Nanobody substitutions against an HMA domain-containing protein

The target is an HMA domain-containing protein from a Bacteroidales bacterium.

Target sequence: MNTDRFIVANMKCNGCANIIKTELSRVDGISEIYIDLTKSEVIVNYASEKLTTNDIAKTLGNIGYPVVS

Starting nanobody, numbered sequentially along the chain: QVQLVESGGGLVQAGGSLRLSCAASGRTSSINAMAWFRQAPGKEREFVAAVSRGGSTYYADSVKGRFTISRDNAKNTVFLQMNSLKPEDTAVYYCAANAFPTISRQVGIYDYWGQGTQVTVSS

A model of the two together, with the target as the first chain:
Amino acid sequence: MNTDRFIVANMKCNGCANIIKTELSRVDGISEIYIDLTKSEVIVNYASEKLTTNDIAKTLGNIGYPVVS
Amino acid sequence: QVQLVESGGGLVQAGGSLRLSCAASGRTSSINAMAWFRQAPGKEREFVAAVSRGGSTYYADSVKGRFTISRDNAKNTVFLQMNSLKPEDTAVYYCAANAFPTISRQVGIYDYWGQGTQVTVSS
């Protein structure tokens, strides 16, 4: 079980955060998501045997919230 | 649907303690993360604490070390133990819940809300 912290672009409102909430929840291997709009922060707990950091970053980018750090 | 009902609010002197409870009913199998928010007069609703279904806890800096969130998954109930209460803790406390394993400090992420319970801390 791994935890990764991402700072993302474009996450400006509750609507944006809800998209990330719903889209990341569909990814097999993700067990918990923490979102803070004020920090543009997404923290993801996931199964390291199913997902890598890059897999999650690519998903965030694909749904419109590319990782900036 | 899901209904959330808070209880345990009241009047307490500064330095005192209260324990809030929030019981969920209805389609409780769709409850994942649970949280407490509060709203003081003239202020926006602010995050207090959250707990995931797996037991991970999150706290606002202003309450860390004084408040403890816990949950009983079998009874679909979340608790907030509030110790060392200060007059600035005076607010209506709201229980919130999410159908997804998502925790946030922002109100807009949570799907279900209670009606609130008043906590008043006198000096």
């Amino acid at each position: 079980m791994n935890t990764d912290r991402f700072i993302v672009a474009n996450m400006k409102c509750n609507g944006c955060a809800n998209i990330i909430k719903t889209e990341l929840s569909r990814v097999d291997g993700i067990s918990e998501i923490y979102i803070d709009l004020t920090k543009s922060e997404v923290i993801v707990n996931y199964a390291s045997e199913k997902l890598t950091t890059n897999d999650i970053a690519k998903t965030l980018g694909n749904i419109g919230y590319p990782v900036v750090s | 649907q899901v209904q959330l009902v808070e209880s345990g609010g009241g009047l307490v002197q500064a330095g005192g303690s209260l324990r809030l409870s929030c019981a969920a009913s209805g389609r409780t199998s769709s409850i994942n993360a649970m949280a407490w928010f509060r709203q003081a007069p003239g202020k926006e609703r602010e995050f207090v604490a959250a707990v995931s279904r797996g037991g991970s806890t999150y706290y606002a800096d202003s309450v860390k070390g004084r408040f403890t969130i816990s949950r009983d998954n079998a009874k679909n109930t979340v608790f907030l133990q509030m110790n060392s209460l200060k007059p600035e803790d005076t607010a209506v406390y709201y229980c919130a819940a999410n159908a997804f394993p998502t925790i946030s400090r922002q109100v807009g992420i949570y799907d279900y809300w209670g009606q609130g319970t008043q906590v008043t801390v006198s000096s």

All structures and binding outcomes here are computed predictions, untested by experiment.

Q: Is the nanobody predicted to bind better with S52P, S56E and N98V?

A: No, far worse, so the starting design remains the parent sequence. Originally, S52 in CDR2 hydrogen-bonds to target E32, S56 grazes that residue, and N98 in CDR3 hydrogen-bonds to target K21. The variant cannot be placed reliably. Proline and valine cannot make those side-chain bonds, and E56 may repel E32, but their separate effects are unknown.

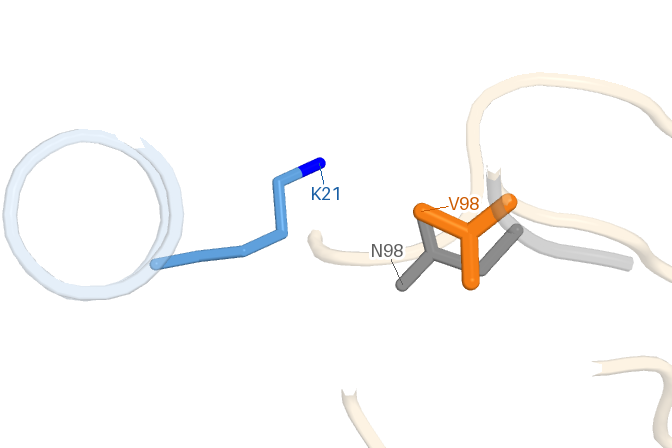
N98V near target K21, with the old side chain gray, the new one orange and target residues blue. Here and below, any dashes link polar atoms that lie close in one sampled model; only those that persist from model to model count as bonds in the text.

Q: What is the expected binding outcome of I109R?

A: Probably much weaker binding. In the parent sequence, I109 of CDR3 rests against helical target residues A17 and N18, and its backbone hydrogen-bonds to K21. With arginine, the binding position becomes uncertain. A positive charge beside that lysine may be a poor replacement for nonpolar packing.

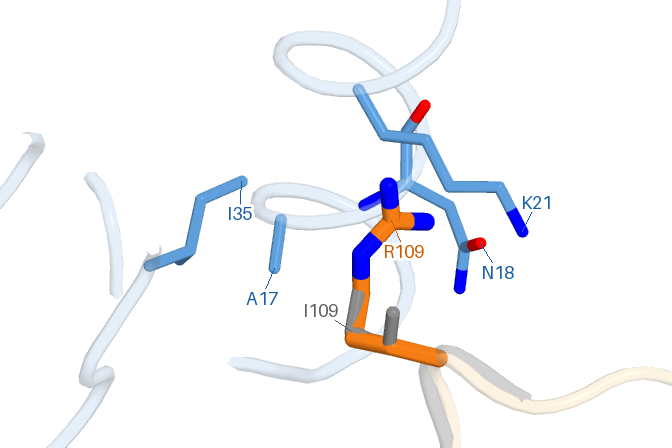
I109R overlaid on the parent pose, with target A17, N18, K21 and I35.

Q: Could you tell me whether the R105A design is predicted to lose or gain affinity?

A: It is predicted to lose affinity. R105 in CDR3 lies against Y34, on a target strand, and hydrogen-bonds to it. Alanine is short and has no polar group, which may explain the loss, though the variant yields no dependable structure.

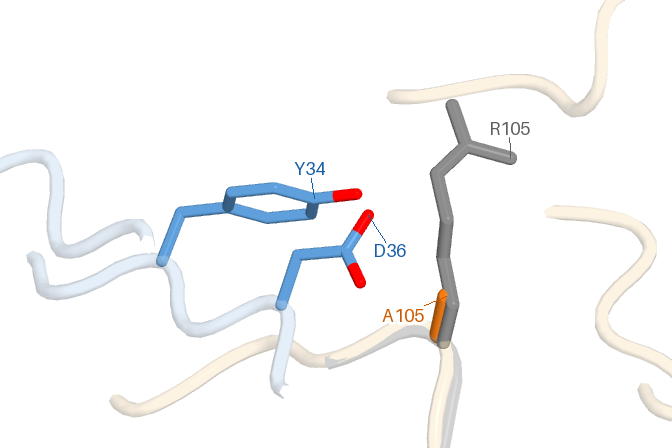
R105A beside target Y34 and D36.

Q: How does the I109E design bind in the model, compared with the parent sequence?

A: Far more weakly, and without a trustworthy arrangement of the complex. Glutamate might seem a natural partner for target K21, but it replaces isoleucine's packing against target A17 and N18. Since both charges fare badly, this position probably calls for a hydrophobic side chain.

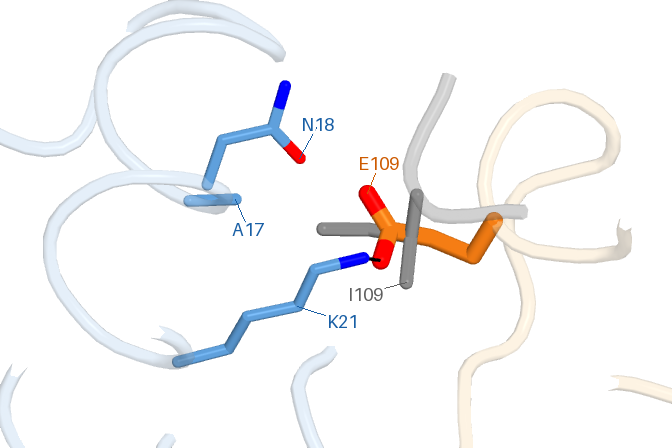
I109E beside target A17, N18 and K21.

Q: Does R105M improve predicted binding?

A: No, it is far worse, with no well-defined complex. Methionine keeps much of arginine's length but lacks its charge and cannot donate a hydrogen bond to target Y34, suggesting that the polar tip matters. The contacts do not explain why methionine costs more than alanine.

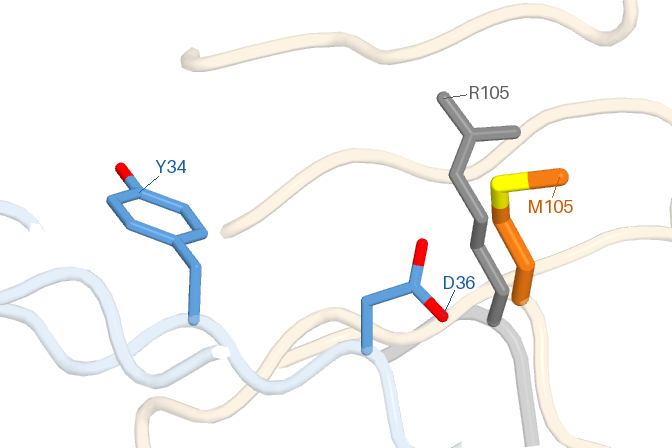
R105M beside target Y34 and D36.

Q: What is expected from combining S52K, S56N and P101F?

A: Probably greatly diminished binding. The parent's S52 hydrogen-bonds to target E32, with S56 at the fringe of that contact, while P101 in CDR3 pairs with target I33 backbone to backbone. The variant's placement is unresolved. Although lysine could complement E32, it and phenylalanine add bulk that may not fit. No single substitution can be blamed.

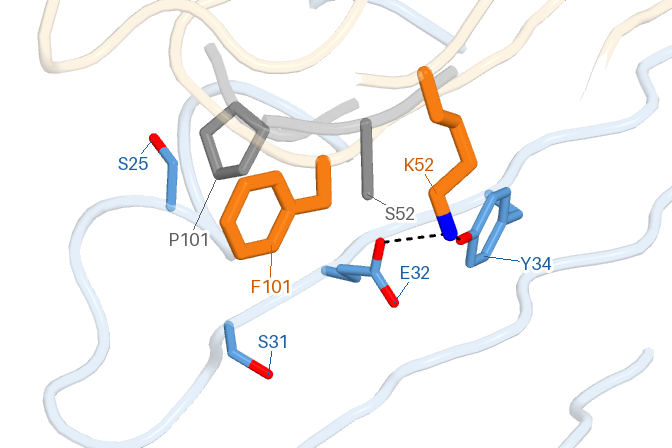
P101F and S52K with target S25, S31, E32 and Y34.

Q: Does the design with P101F, G108F and D111N gain or lose predicted affinity?

A: It loses a great deal. In the parent's CDR3, the backbones of P101 and G108 hydrogen-bond to target I33 and N18 respectively, and D111 forms a salt bridge with target K21. No reliable complex emerges for the variant. Two new rings could distort the loop, and asparagine removes the bridging charge, so several causes are plausible.

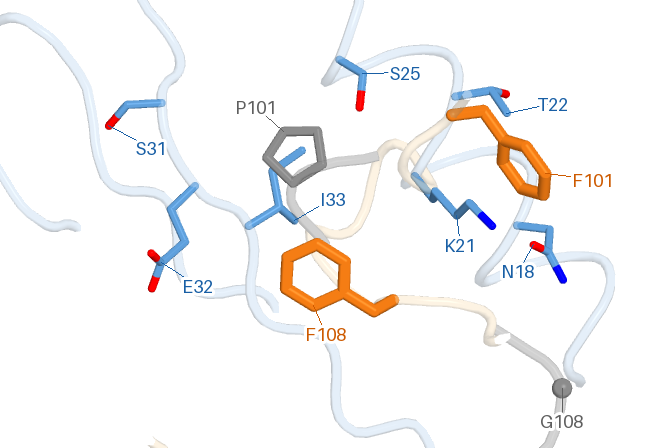
P101F and G108F superimposed on the parent pose, near target N18, K21, S25 and I33.

Q: How does modeled binding with S56T, S104T and I109V compare with the parent sequence?

A: It is much weaker, however conservative these substitutions look. In the parent, S56 skims target E32, S104 hydrogen-bonds to the backbone of target I35, and I109 meets the target helix. The new contacts cannot be established. Threonine's extra methyl might crowd position 104, or valine might be too short at 109.

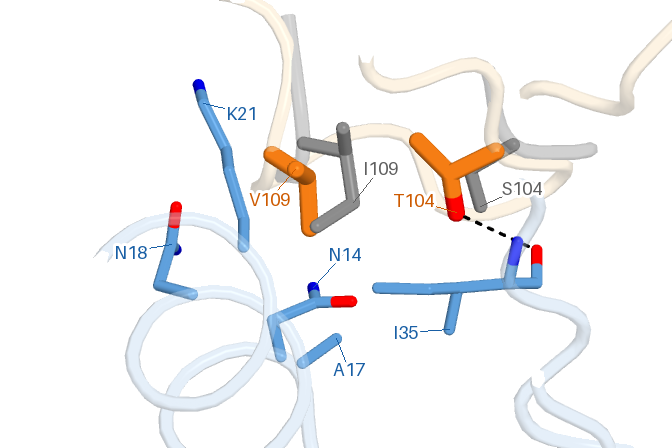
I109V and S104T with target N14, A17, N18, K21 and I35.

Q: Is the nanobody expected to bind better with P101G?

A: No, far worse, and its position on the target is uncertain. Glycine could in principle keep the backbone hydrogen bond to target I33, but it is much more flexible than proline. The ring probably helps hold CDR3 in shape for that pairing.

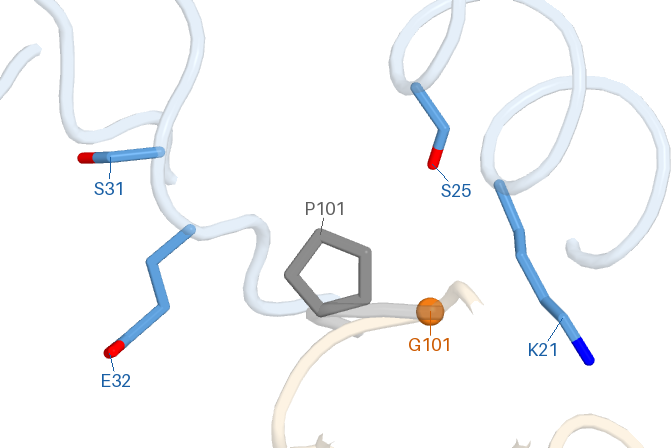
P101G laid over the parent pose, with target K21, S25, S31 and E32.

Q: What is the expected binding outcome of I109L?

A: Probably improved binding, and this design becomes the parent sequence. Leucine keeps the contacts with target A17 and N18 and the backbone hydrogen bond to K21, and now also nestles against K21. Branching farther from the backbone may help it reach the lysine's hydrocarbon stem. The gain comes even though the nanobody's F100 loses contact with target T22.

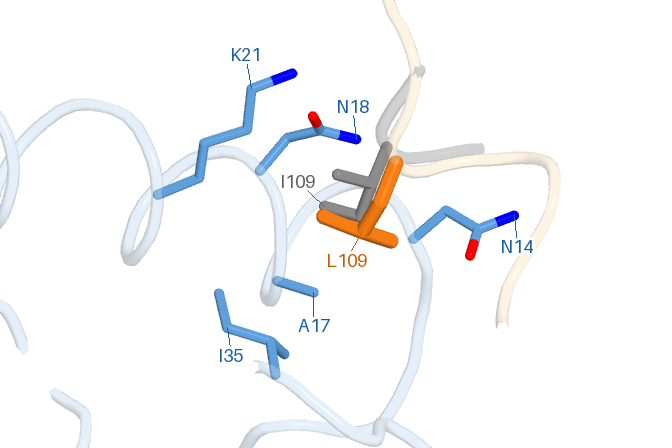
I109L among target N14, A17, N18, K21 and I35.

Q: Would F100L, T102V and D111E together raise or lower predicted affinity?

A: They raise it, and all three CDR3 substitutions pass into the parent sequence. L100 touches target K21 and S25, as phenylalanine did. V102 retains threonine's contacts with target K21 and I35 and adds I33, plausibly because a methyl suits these nonpolar surfaces better than a hydroxyl. E111 preserves the salt bridge to target K21 with a longer side chain. This design alone cannot apportion the credit.

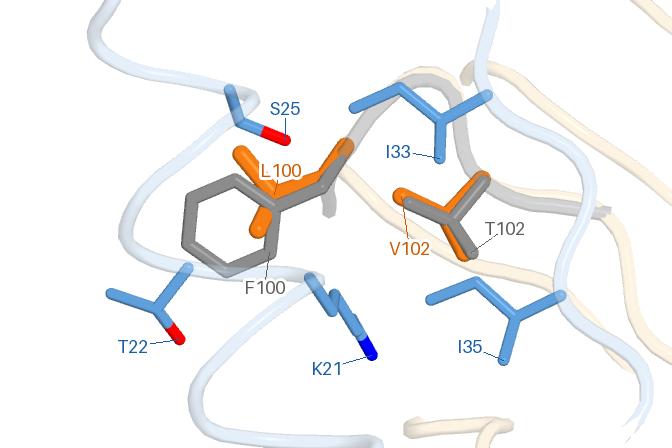
T102V and F100L with target K21, T22, S25, I33 and I35.

Q: How is the design with S56Y, S104R and E111V predicted to bind relative to the parent sequence?

A: Much more weakly, with no convincing fit to the target. In the current parent, S56 hydrogen-bonds to target E32, S104 bonds to the backbone of target I35, and E111 pairs with target K21. Replacing two serines with large residues may crowd the interface, while valine cannot form the salt bridge. Any of these could contribute.

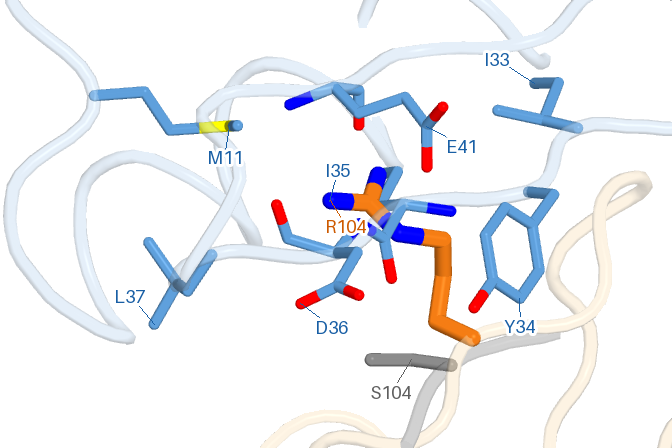
S104R mapped onto the parent pose, near target I33, Y34, I35, D36 and L37.

Q: Do S104Y, R105I and Q106M give better predicted binding?

A: No, far worse. The parent's S104 and R105 hydrogen-bond to the target's I35 backbone and Y34 respectively. Q106, also in CDR3, lies against target D36 and L37, bonding to D36 and the L37 backbone. The variant has no dependable binding geometry, perhaps because this run of polar contacts is disrupted all at once.

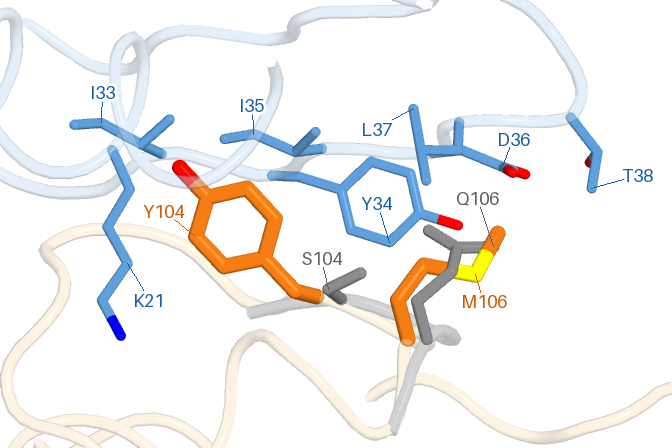
Q106M and S104Y overlaid on the parent pose, near target Y34, I35, D36 and L37.

Q: What binding outcome is expected for V102E?

A: Probably a large drop in binding. V102 sits against target K21, I33 and I35, whereas the glutamate variant cannot be positioned with confidence. Burying a charge beside two isoleucines likely costs more than any attraction to the lysine repays.

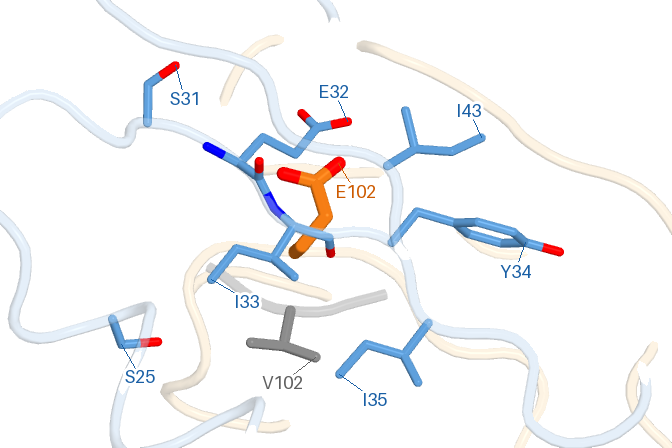
V102E superimposed on the parent pose, near target S25, I33, Y34 and I35.

Q: Could you tell me whether L100F loses or gains predicted affinity?

A: It gains predicted affinity and is kept in the parent sequence. Leucine touches target K21 and S25, and phenylalanine reaches T22 as well, so the broad ring probably covers the helix better. This reversal also suggests that the earlier three-part gain came from T102V, D111E or both, despite F100L.

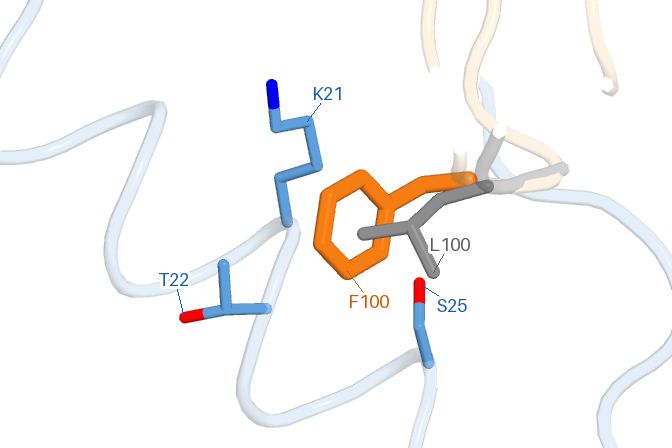
L100F beside target K21, T22 and S25.

Q: How does the P101H design compare with the parent sequence in modeled binding?

A: It binds far more weakly. Histidine keeps the backbone pairing with target I33, adds contacts with target S25, I30, S31 and E32, and hydrogen-bonds to the I30 backbone. These extra contacts do not explain the decline. As with glycine, losing proline's restraint on the loop may be what matters.

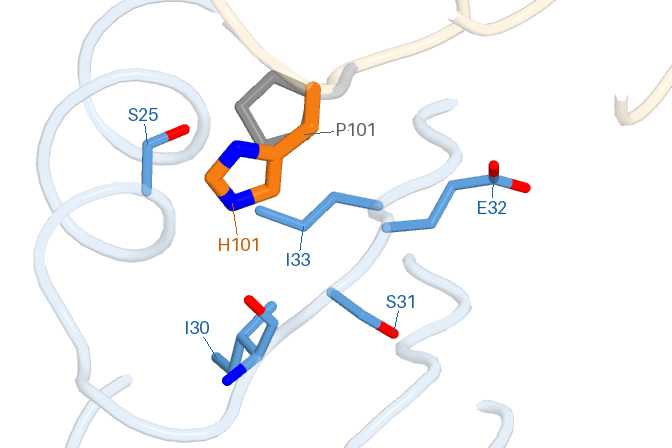
P101H with target S25, I30, S31, E32 and I33.

Q: Is binding predicted to improve with F100V, P101L and E111F?

A: No, it becomes far worse, and the modeled complex is unreliable. The design gives up the ring covering target K21, T22 and S25, the proline paired with target I33, and the salt bridge to target K21. Each loss could hurt, but their shares cannot be separated.

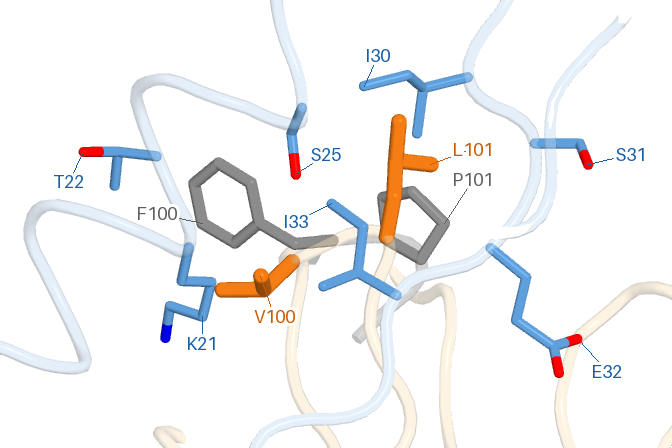
F100V and P101L laid over the parent pose, near target K21, T22, S25 and I33.

Q: Which design is best overall?

A: The one carrying T102V, I109L and D111E, with the original F100 restored. It is predicted to bind far better than the starting nanobody, through a confidently modeled interface.

Final sequence: QVQLVESGGGLVQAGGSLRLSCAASGRTSSINAMAWFRQAPGKEREFVAAVSRGGSTYYADSVKGRFTISRDNAKNTVFLQMNSLKPEDTAVYYCAANAFPVISRQVGLYEYWGQGTQVTVSS

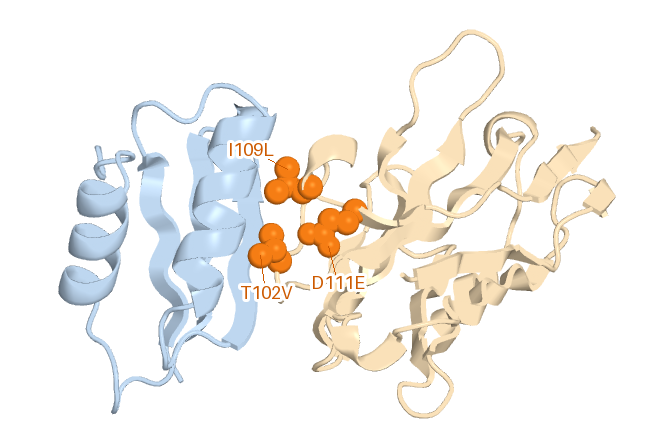
The final complex, with the target pale blue, the nanobody pale orange and side chains that differ from the start as orange spheres.

Q: What does this target want from a binder?

A: The predictions favor a CDR3 that pairs with a target strand while surrounding K21 on the neighboring helix. On the helix side, they prefer the nanobody's aromatic F100 to leucine, and L109 to isoleucine. They also favor nonpolar V102 against target K21, I33 and I35, together with acidic E111 for the salt bridge to K21, although those two gains were never separated.

Along the strand, the favored design keeps rigid P101 and hydrophobic I103, whose backbones bond to target I33 and, for I103, also I35. R105 supplies a hydrogen-bonding tip for target Y34. Small S104, polar Q106 and flexible G108 add further hydrogen bonds, while S52, S56 and Y58 in CDR2 engage target E32. None of these six was changed alone, so their individual requirements are less certain.

The predictions argue against either charge at nanobody position 109, glutamate at 102, alanine or methionine at 105, and replacing P101, even with a residue that makes more contacts. They favor modest refinements of shape that preserve the backbone pairing and polar bonds.